Q: Which two proteins are being paired here?
Target, a MADF domain-containing protein from the beetle Acanthoscelides obtectus: MNDELLIQLVEKCPHIYNKTLKEYKDDKMKENNWLSIAEFLDSEPAIVKKRWDNLRDRFVRAYRQYNTVLPSGSGGETQK
Starting binder, a nanobody: QVQLQESGGGLVQAGGSLRLSCAASGSLSYAYTMGWYRQAPGKQREFVAISLFGITNYAGSVKGRFTISRDNAKNTVYLQMNSLEPEDTAVYYCNVRDSGVQYWGQGTQVTVSA

Predicted structure:
């Protein structure tokens, strides 16, 4: 599965992850969006959701490590 | 219900270009795909290109030669076909997928002569 395309597609659906949007609580809209993302990637909603959870968790870990591993003179280190 | 109207097909010599259009009418949700498929005589219908939110993907045989684009204000998808080859000869179908439902156009004939 192309992780870059999955990330780009999820970025276009902010109501999947942005709790400040009222659409965030619209489970039918979110499921329809996951279905469309899965269809685009020639996959299934459950598979793409699981892949996204894994990618999101890896990104959050890398972000925390970047913010805790910034010794003097090492500013600007890229995440992951 | 969603209805699709394709246009832009025709006869062209190898190396030439055509631009297909497909206009969708009806109610569509926030996230729907628009794409193009084709069917040559005696063959199964095959994937050509798809778009979701302006993000695109292509069949390997057309990548670099075909470009899909969308005008969301008009609910219209385009397929720019360049460097056409005789094996691109087929009926081209517009496809929309929305909320688990597929909609198909009537098809438009593209014929590429050697």
């Amino acid at each position: 599965m192309n992780d870059e395309l999955l990330i780009q597609l999820v970025e276009k659906c902010p109501h999947i992850y942005n709790k400040t949007l009222k659409e965030y609580k619209d489970d039918k809209m979110k499921e329809n969006n996951w279905l469309s993302i899965a269809e685009f990637l020639d996959s299934e909603p459950a598979i793409v959701k699981k892949r996204w959870d894994n990618l999101r968790d890896r990104f959050v870990r890398a972000y925390r490590q970047y913010n805790t591993v910034l010794p003097s003179g090492s500013g600007g280190e890229t995440q992951k | 219900q969603v209805q699709l109207q394709e246009s832009g097909g025709g006869l062209v010599q190898a190396g030439g270009s055509l631009r297909l259009s497909c206009a969708a009418s009806g109610s569509l949700s926030y996230a729907y795909t628009m794409g193009w498929y084709r069917q040559a005589p005696g063959k199964q219908r095959e994937f050509v290109a798809i778009s979701l939110f302006g993000i695109t993907n292509y069949a390997g045989s057309v990548k670099g030669r075909f470009t899909i684009s969308r005008d969301n204000a008009k609910n219209t998808v385009y397929l720019q076909m360049n460097s056409l080859e005789p094996e691109d000869t087929a009926v081209y179908y517009c496809n929309v997928r929305d909320s688990g439902v597929q909609y198909w156009g009537q098809g438009t004939q593209v014929t590429v002569s050697a």

A: Residue numbers simply run along each chain as shown, so they don't follow an antibody numbering scheme. Everything below, structures and effects alike, is the expectation of a structure prediction model, not a measurement, and real binding may differ.

Q: What does the site on the target look like?

A: It is mostly helical. Target residues Leu5, Leu9, Ile37 and Phe40 offer a greasy surface, Asn32, Asn33 and Ser36 a polar stretch, and Glu39, Asp42 and Glu44 an acidic edge. In the starting model, the binder's CDR2 covers the greasy part with Ile50, Leu52, Phe53 and Ile55. CDR1 lies near the asparagines, and CDR3 lies near Glu39.

Q: The first variant is Ala31→Ser/Gly100→Arg, one substitution in CDR1 and one in CDR3. How does it compare with the starting design?

A: It is predicted to bind better, so it becomes the parent. Ala31 rests against the target's Asn33, and its backbone hydrogen-bonds to Ser36. Ser31 hydrogen-bonds through its side chain to Asn32, Asn33 and Ser36. Gly100 makes little contact, whereas Arg100 lies against Leu35 and forms a salt bridge with Glu44. Two hydrogen bonds are lost, from binder Tyr30 to Lys12 and from binder Ser99 to Asn32. A likely reason for the gain is that a polar group now meets polar residues and a positive charge meets an acidic one, though the pair can't be split into separate contributions.

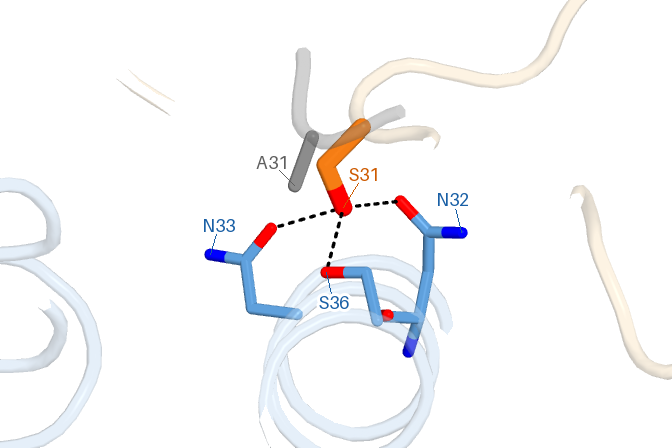
Close-up of Ala31→Ser, with the old side chain in gray, the new one in orange and the target's Asn32, Asn33 and Ser36 in blue. Each close-up shows one of several predicted models, with close polar atoms joined by dashes; the text follows the consensus of the predictions, so the two can differ.

Q: Next, Thr33→Val in CDR1 is joined by Ile55→Val in CDR2. What happens?

A: The complex is predicted to be stabilized, and this variant is the new parent. Thr33 touches the target's Phe40, while Val33 reaches Ser36 and Glu39 as well. Val55 keeps Gln8 and Leu9 but gives up the contacts Ile55 has with Lys12 and Phe40. Swapping a hydroxyl for a methyl beside Phe40 may help, but the two substitutions are untested apart.

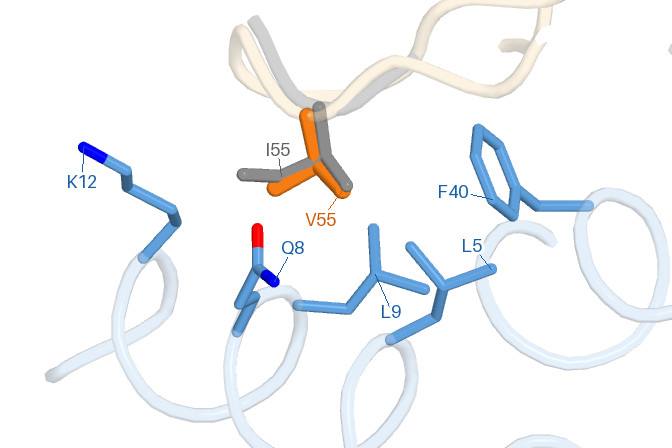
Close-up of Ile55→Val beside the target's Leu5, Gln8, Leu9, Lys12 and Phe40.

Q: Now Ser31→Leu/Arg100→Asn, which revisits both positions of the first variant. Does it beat the parent?

A: No, it is predicted to bind much more weakly, and the parent stays. Leu31 still touches Asn33 and Ser36 on the target, but all of Ser31's hydrogen bonds are gone. Asn100 keeps Leu35 and the backbone hydrogen bond to Glu39 but loses the salt bridge with Glu44. Both changes plausibly hurt, since one puts a greasy side chain among polar residues and the other removes a charge. How much each contributes is unknown.

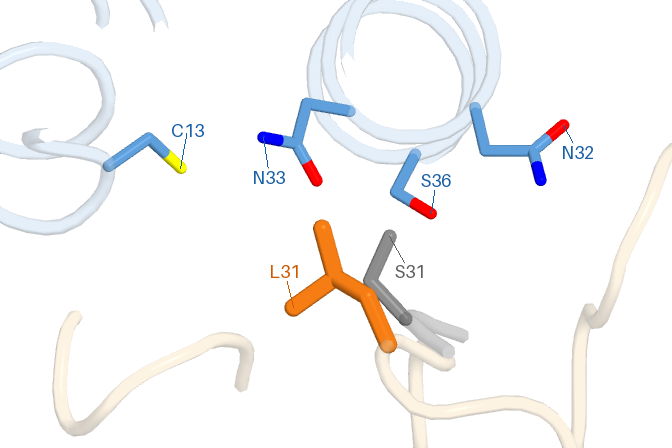
Close-up of Ser31→Leu near the target's Cys13, Asn32, Asn33 and Ser36.

Q: What about a single substitution in CDR2, Phe53→Tyr?

A: This variant is predicted to bind more tightly than the parent and replaces it. Tyr53 keeps Phe53's contacts with Lys12, Cys13 and Ile37 and adds a hydrogen bond to the target's Asn33. In the same model, Ser31 loses its side-chain hydrogen bonds to Asn32 and Asn33 but keeps Ser36. The inference is that the added hydroxyl suits a spot where greasy and polar target residues meet.

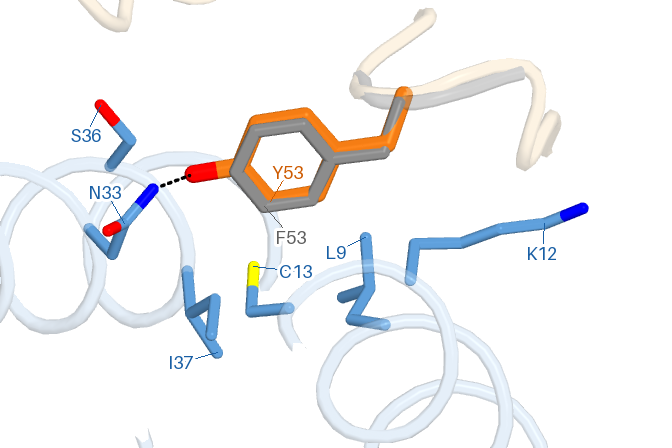
Close-up of Phe53→Tyr against the target's Leu9, Lys12, Cys13, Asn33, Ser36 and Ile37.

Q: Back in CDR1, how does Ser31→His fare?

A: Much worse: the substitution is predicted to destabilize the complex strongly, and the parent is kept. His31 does hydrogen-bond to Asn33, and the backbone bond to Ser36 survives. What disappears is Ser31's contact with Asn32 and its side-chain bond to Ser36, along with Tyr30's contact with Met29 and Tyr53's with Ile37. The larger ring probably fits poorly where a small side chain sits.

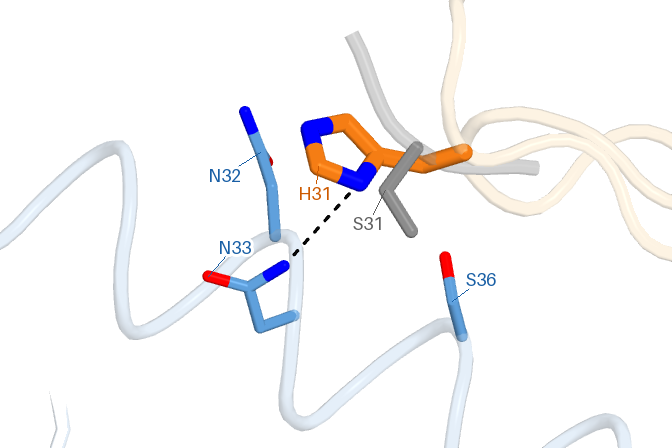
Close-up of Ser31→His near the target's Asn32, Asn33 and Ser36.

Q: And Tyr53→His, another aromatic side chain at the CDR2 position?

A: It is predicted to bind worse than the parent, which stays in place. His53 retains the hydrogen bond to the target's Asn33 and the contacts with Lys12 and Cys13, but not the one with Ile37. Elsewhere, Tyr30 gains contacts with His15 and Asn33, and these don't make up the difference. A smaller, more polar ring is probably a poorer match for the greasy side of this spot.

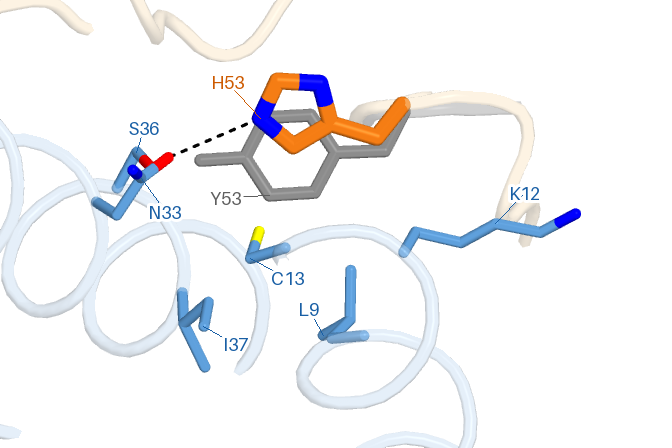
Close-up of Tyr53→His against the target's Leu9, Lys12, Cys13, Asn33, Ser36 and Ile37.

Q: Val55→Leu enlarges a greasy side chain in CDR2. Is bigger better?

A: Not here, as the variant is predicted to bind more weakly, so the parent is unchanged. Leu55 still meets Gln8 and Leu9 but loses Lys12, and neighboring Asn57 lets go of Leu5 and Phe40. The extra bulk may disturb how this end of CDR2 sits on the target.

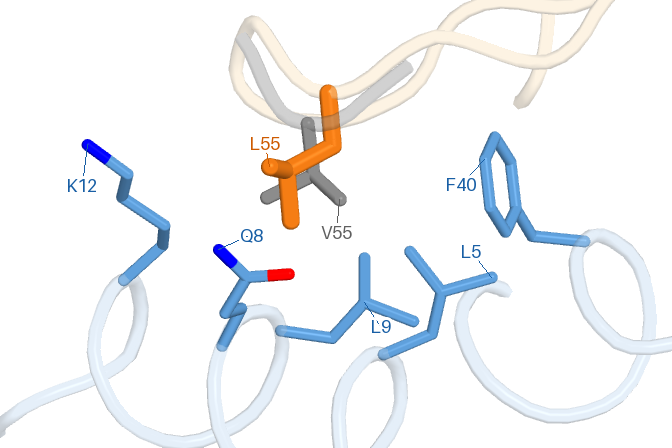
Close-up of Val55→Leu beside the target's Leu5, Gln8, Leu9, Lys12 and Phe40.

Q: Ser51→Asn is also in CDR2. What is its effect?

A: A large predicted loss of binding, so the parent remains. Ser51 only grazes the target's Phe40, and the model gives no reliable placement for the variant. The contacts therefore don't explain the result. Asparagine's greater size might upset the loop itself, but that is a guess.

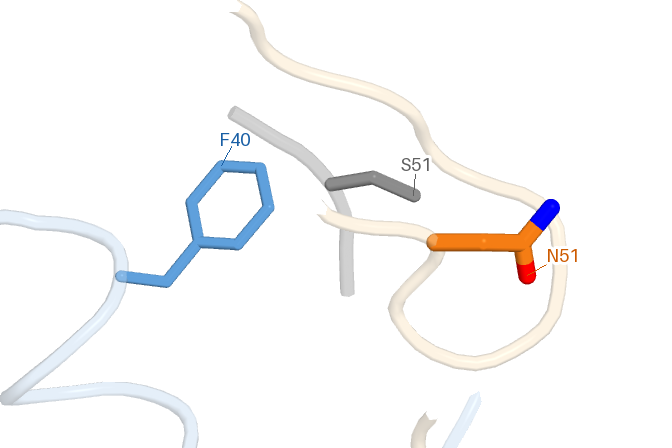
Close-up of Ser51→Asn near the target's Phe40.

Q: In CDR3, Arg97→Lys keeps the positive charge. Does anything change?

A: Binding is predicted to be about the same, and the substitution isn't carried forward. Arg97 has a hydrogen bond to the backbone of Glu39 and a salt bridge with Asp42, and the model of Lys97 shows only contact with Glu39. Fewer contacts would suggest a loss, yet none is predicted. Perhaps a positive charge near this acidic edge is enough.

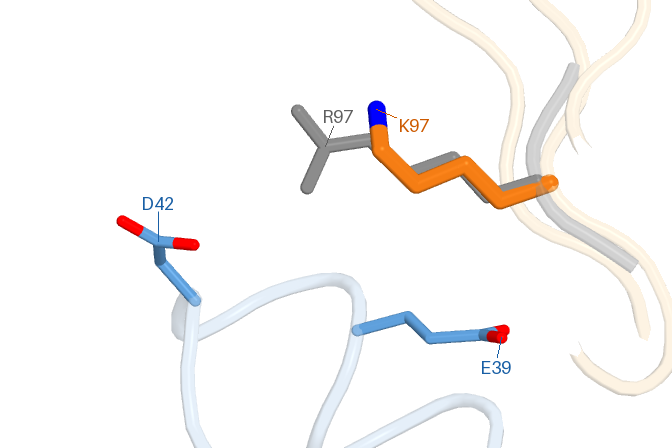
Close-up of Arg97→Lys near the target's Glu39 and Asp42.

Q: How does Asn57→Lys/Arg100→Gly do, adding a charge in CDR2 and removing one in CDR3?

A: The pair is predicted to bind worse, and the parent holds. Lys57 gains a salt bridge with the target's Asp42 and a hydrogen bond to the backbone of Phe40, while losing Leu5. Gly100 keeps only its backbone bond to Glu39, without Leu35 or the salt bridge with Glu44. The loss of Arg100's side chain may outweigh the new charge pair, but the variant doesn't separate them.

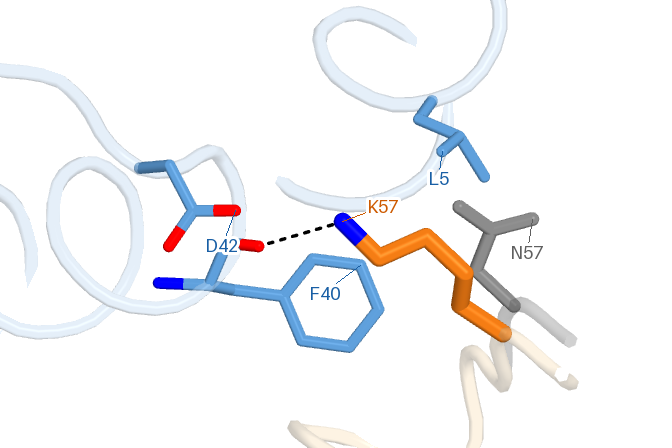
Close-up of Asn57→Lys near the target's Leu5, Phe40 and Asp42.

Q: Next is Tyr30→Lys in CDR1 with Leu52→Trp in CDR2. What is the outcome?

A: The complex is predicted to be strongly destabilized, so the parent stays. In the parent, Tyr30 touches Met29 and Leu52 sits among Leu9, Ser36, Ile37 and Phe40 of the target. The variant has no dependable modelled pose, so its contacts can't be compared. Tryptophan may be too large for Leu52's place, and the change at Tyr30 may also contribute.

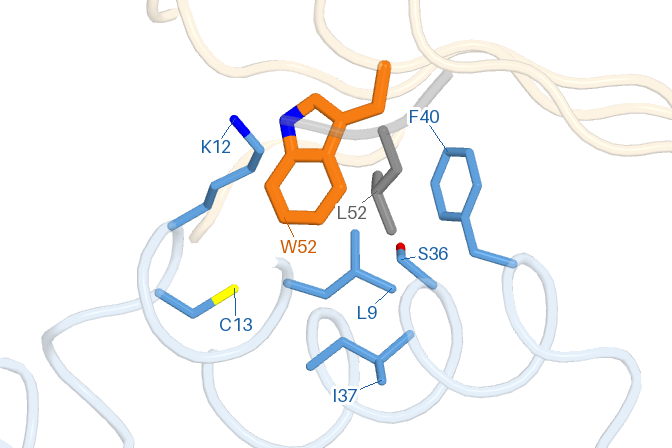
Close-up of Leu52→Trp against the target's Leu9, Lys12, Cys13, Ser36, Ile37 and Phe40.

Q: And Tyr32→Trp in CDR1 together with Asn57→Gly in CDR2?

A: Far weaker binding is predicted, and the parent is retained. Tyr32 only brushes the target's Ser36, while Asn57 contacts Leu5 and Phe40. Glycine has no side chain to make such contacts, which may be part of the reason. Again the model offers no trustworthy pose, so the blame can't be assigned.

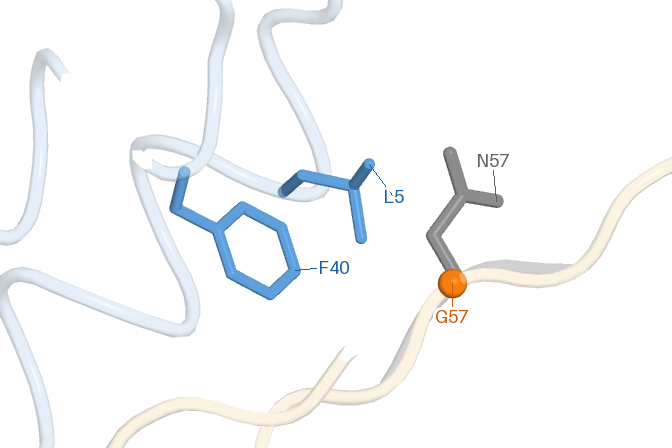
Close-up of Asn57→Gly near the target's Leu5 and Phe40, with the variant laid onto the earlier design's pose.

Q: Ser31→Ala/Tyr32→Arg changes two neighbors in CDR1. Better or worse?

A: Much worse, according to the prediction, and the parent is kept. Ala31 holds on to the backbone hydrogen bond to Ser36 but loses the side-chain one and the contacts with Asn32. Arg32 finds no lasting partner on the target. Tyr30's contact with Met29 and Tyr53's with Ile37 vanish too. Losing the serine hydroxyl is a plausible part of the cause, but the new charge at position 32 could matter as much.

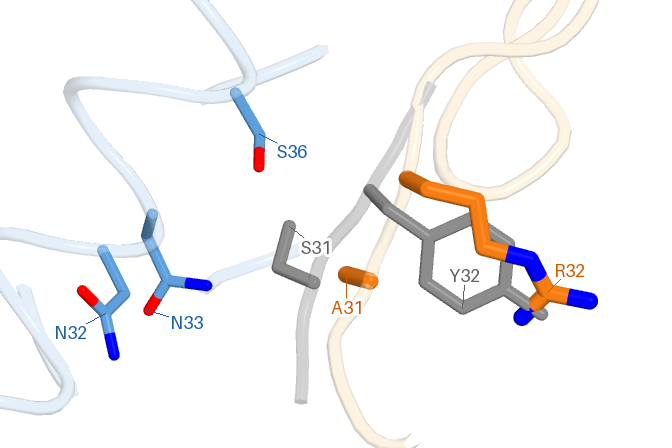
Close-up of Ser31→Ala and Tyr32→Arg near the target's Asn32, Asn33 and Ser36.

Q: What does Leu52→Lys in CDR2 do alongside Arg100→Gln in CDR3?

A: This variant is predicted to bind far more weakly, leaving the parent as it was. No reliable pose emerges. The parent's contacts suggest why: Lys52 would put a charge where Leu52 meets Leu9, Ile37 and Phe40, and Gln100 lacks the charge that pairs with Glu44. The two effects remain entangled.

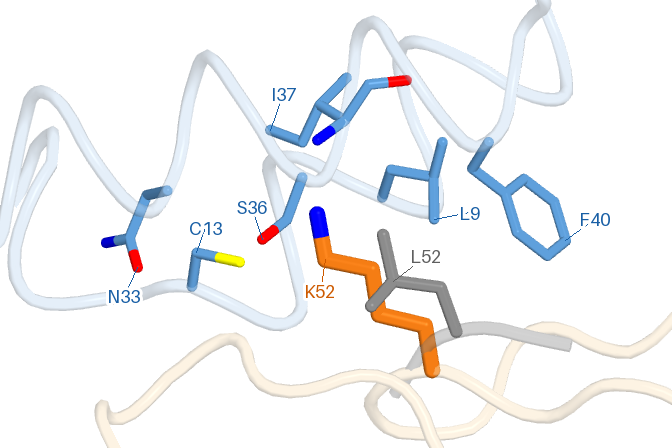
Close-up of Leu52→Lys against the target's Leu9, Cys13, Asn33, Ser36, Ile37 and Phe40.

Q: Tyr53→Phe/Val55→Ile returns both CDR2 positions to their starting residues. How does that compare?

A: It is predicted to bind worse than the parent, which stays. Phe53 keeps Lys12, Cys13 and Ile37 but loses the hydrogen bond to the target's Asn33. Ile55 touches the same residues as Val55. Ser31 regains side-chain hydrogen bonds to Asn32 and Asn33, without rescuing the variant. The missing tyrosine hydroxyl is the likelier cause, though isoleucine may share it.

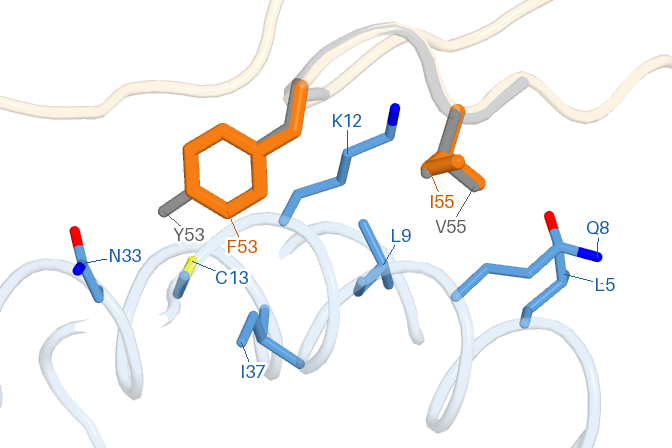
Close-up of Tyr53→Phe and Val55→Ile near the target's Leu5, Gln8, Leu9, Lys12, Cys13, Asn33 and Ile37.

Q: Does Thr56→Ile, also in CDR2, make a difference?

A: Essentially none is predicted, and the parent is not replaced. Both side chains come only marginally near the target's Leu5 and Phe40, which probably explains why the swap matters so little.

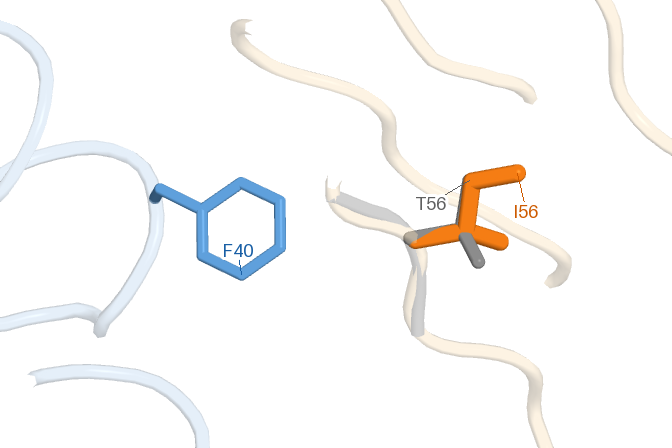
Close-up of Thr56→Ile near the target's Phe40.

Q: Finally, Ser31→Leu appears again, this time with Val55→Gln. What is predicted?

A: A severe loss of binding, so the parent stands. The model has no confident arrangement to inspect. In the parent, Ser31 hydrogen-bonds to Ser36 and Val55 touches Gln8, Leu9 and Lys12. The variant puts a greasy side chain at the polar spot and a polar one beside Leu9, and either mismatch could contribute.

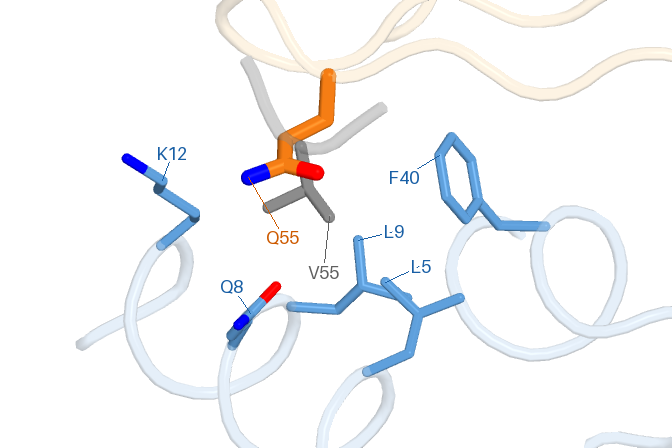
Close-up of Val55→Gln beside the target's Leu5, Gln8, Leu9, Lys12 and Phe40.

Q: Which design is best overall, then?

A: The parent that emerged from Phe53→Tyr. It carries Ala31→Ser, Thr33→Val, Phe53→Tyr, Ile55→Val and Gly100→Arg, and is predicted to bind far better than the starting design.
Final binder: QVQLQESGGGLVQAGGSLRLSCAASGSLSYSYVMGWYRQAPGKQREFVAISLYGVTNYAGSVKGRFTISRDNAKNTVYLQMNSLEPEDTAVYYCNVRDSRVQYWGQGTQVTVSA

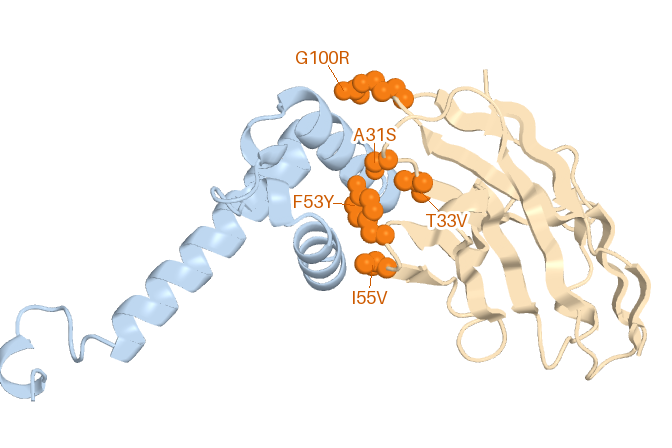
The whole final complex, with the target in pale blue, the binder in pale orange and the side chains that differ from the start as orange spheres.

Q: What does this target want from a binder?

A: The predictions favor a greasy CDR2 center flanked by polar and positively charged contacts. At position 52, leucine suits the surface formed by Leu9, Ile37 and Phe40; tryptophan and lysine both appear in much weaker variants, though always with a partner. Position 55 favors valine: leucine alone is worse, and glutamine appears in a poor pair. Position 53 wants tyrosine, which combines a large aromatic ring with a hydrogen bond to Asn33. Phenylalanine and histidine each fall short.

Position 31 favors a small polar side chain, serine, facing Asn32 and Ser36. Histidine alone is much worse, and leucine and alanine occur only in poor pairs. In CDR3, a positive charge suits the acidic edge. Arginine and lysine are equivalent at position 97, and arginine at 100 can pair with Glu44, though its value is never isolated.

Things to avoid are bulk at position 31, extra size at 55 and asparagine at 51, where light contact with the target doesn't mean freedom to change. Position 56, by contrast, tolerates isoleucine. Tyr30, Tyr32 and Asn57 are best left alone for now, since their substitutions were only tried in pairs that did worse.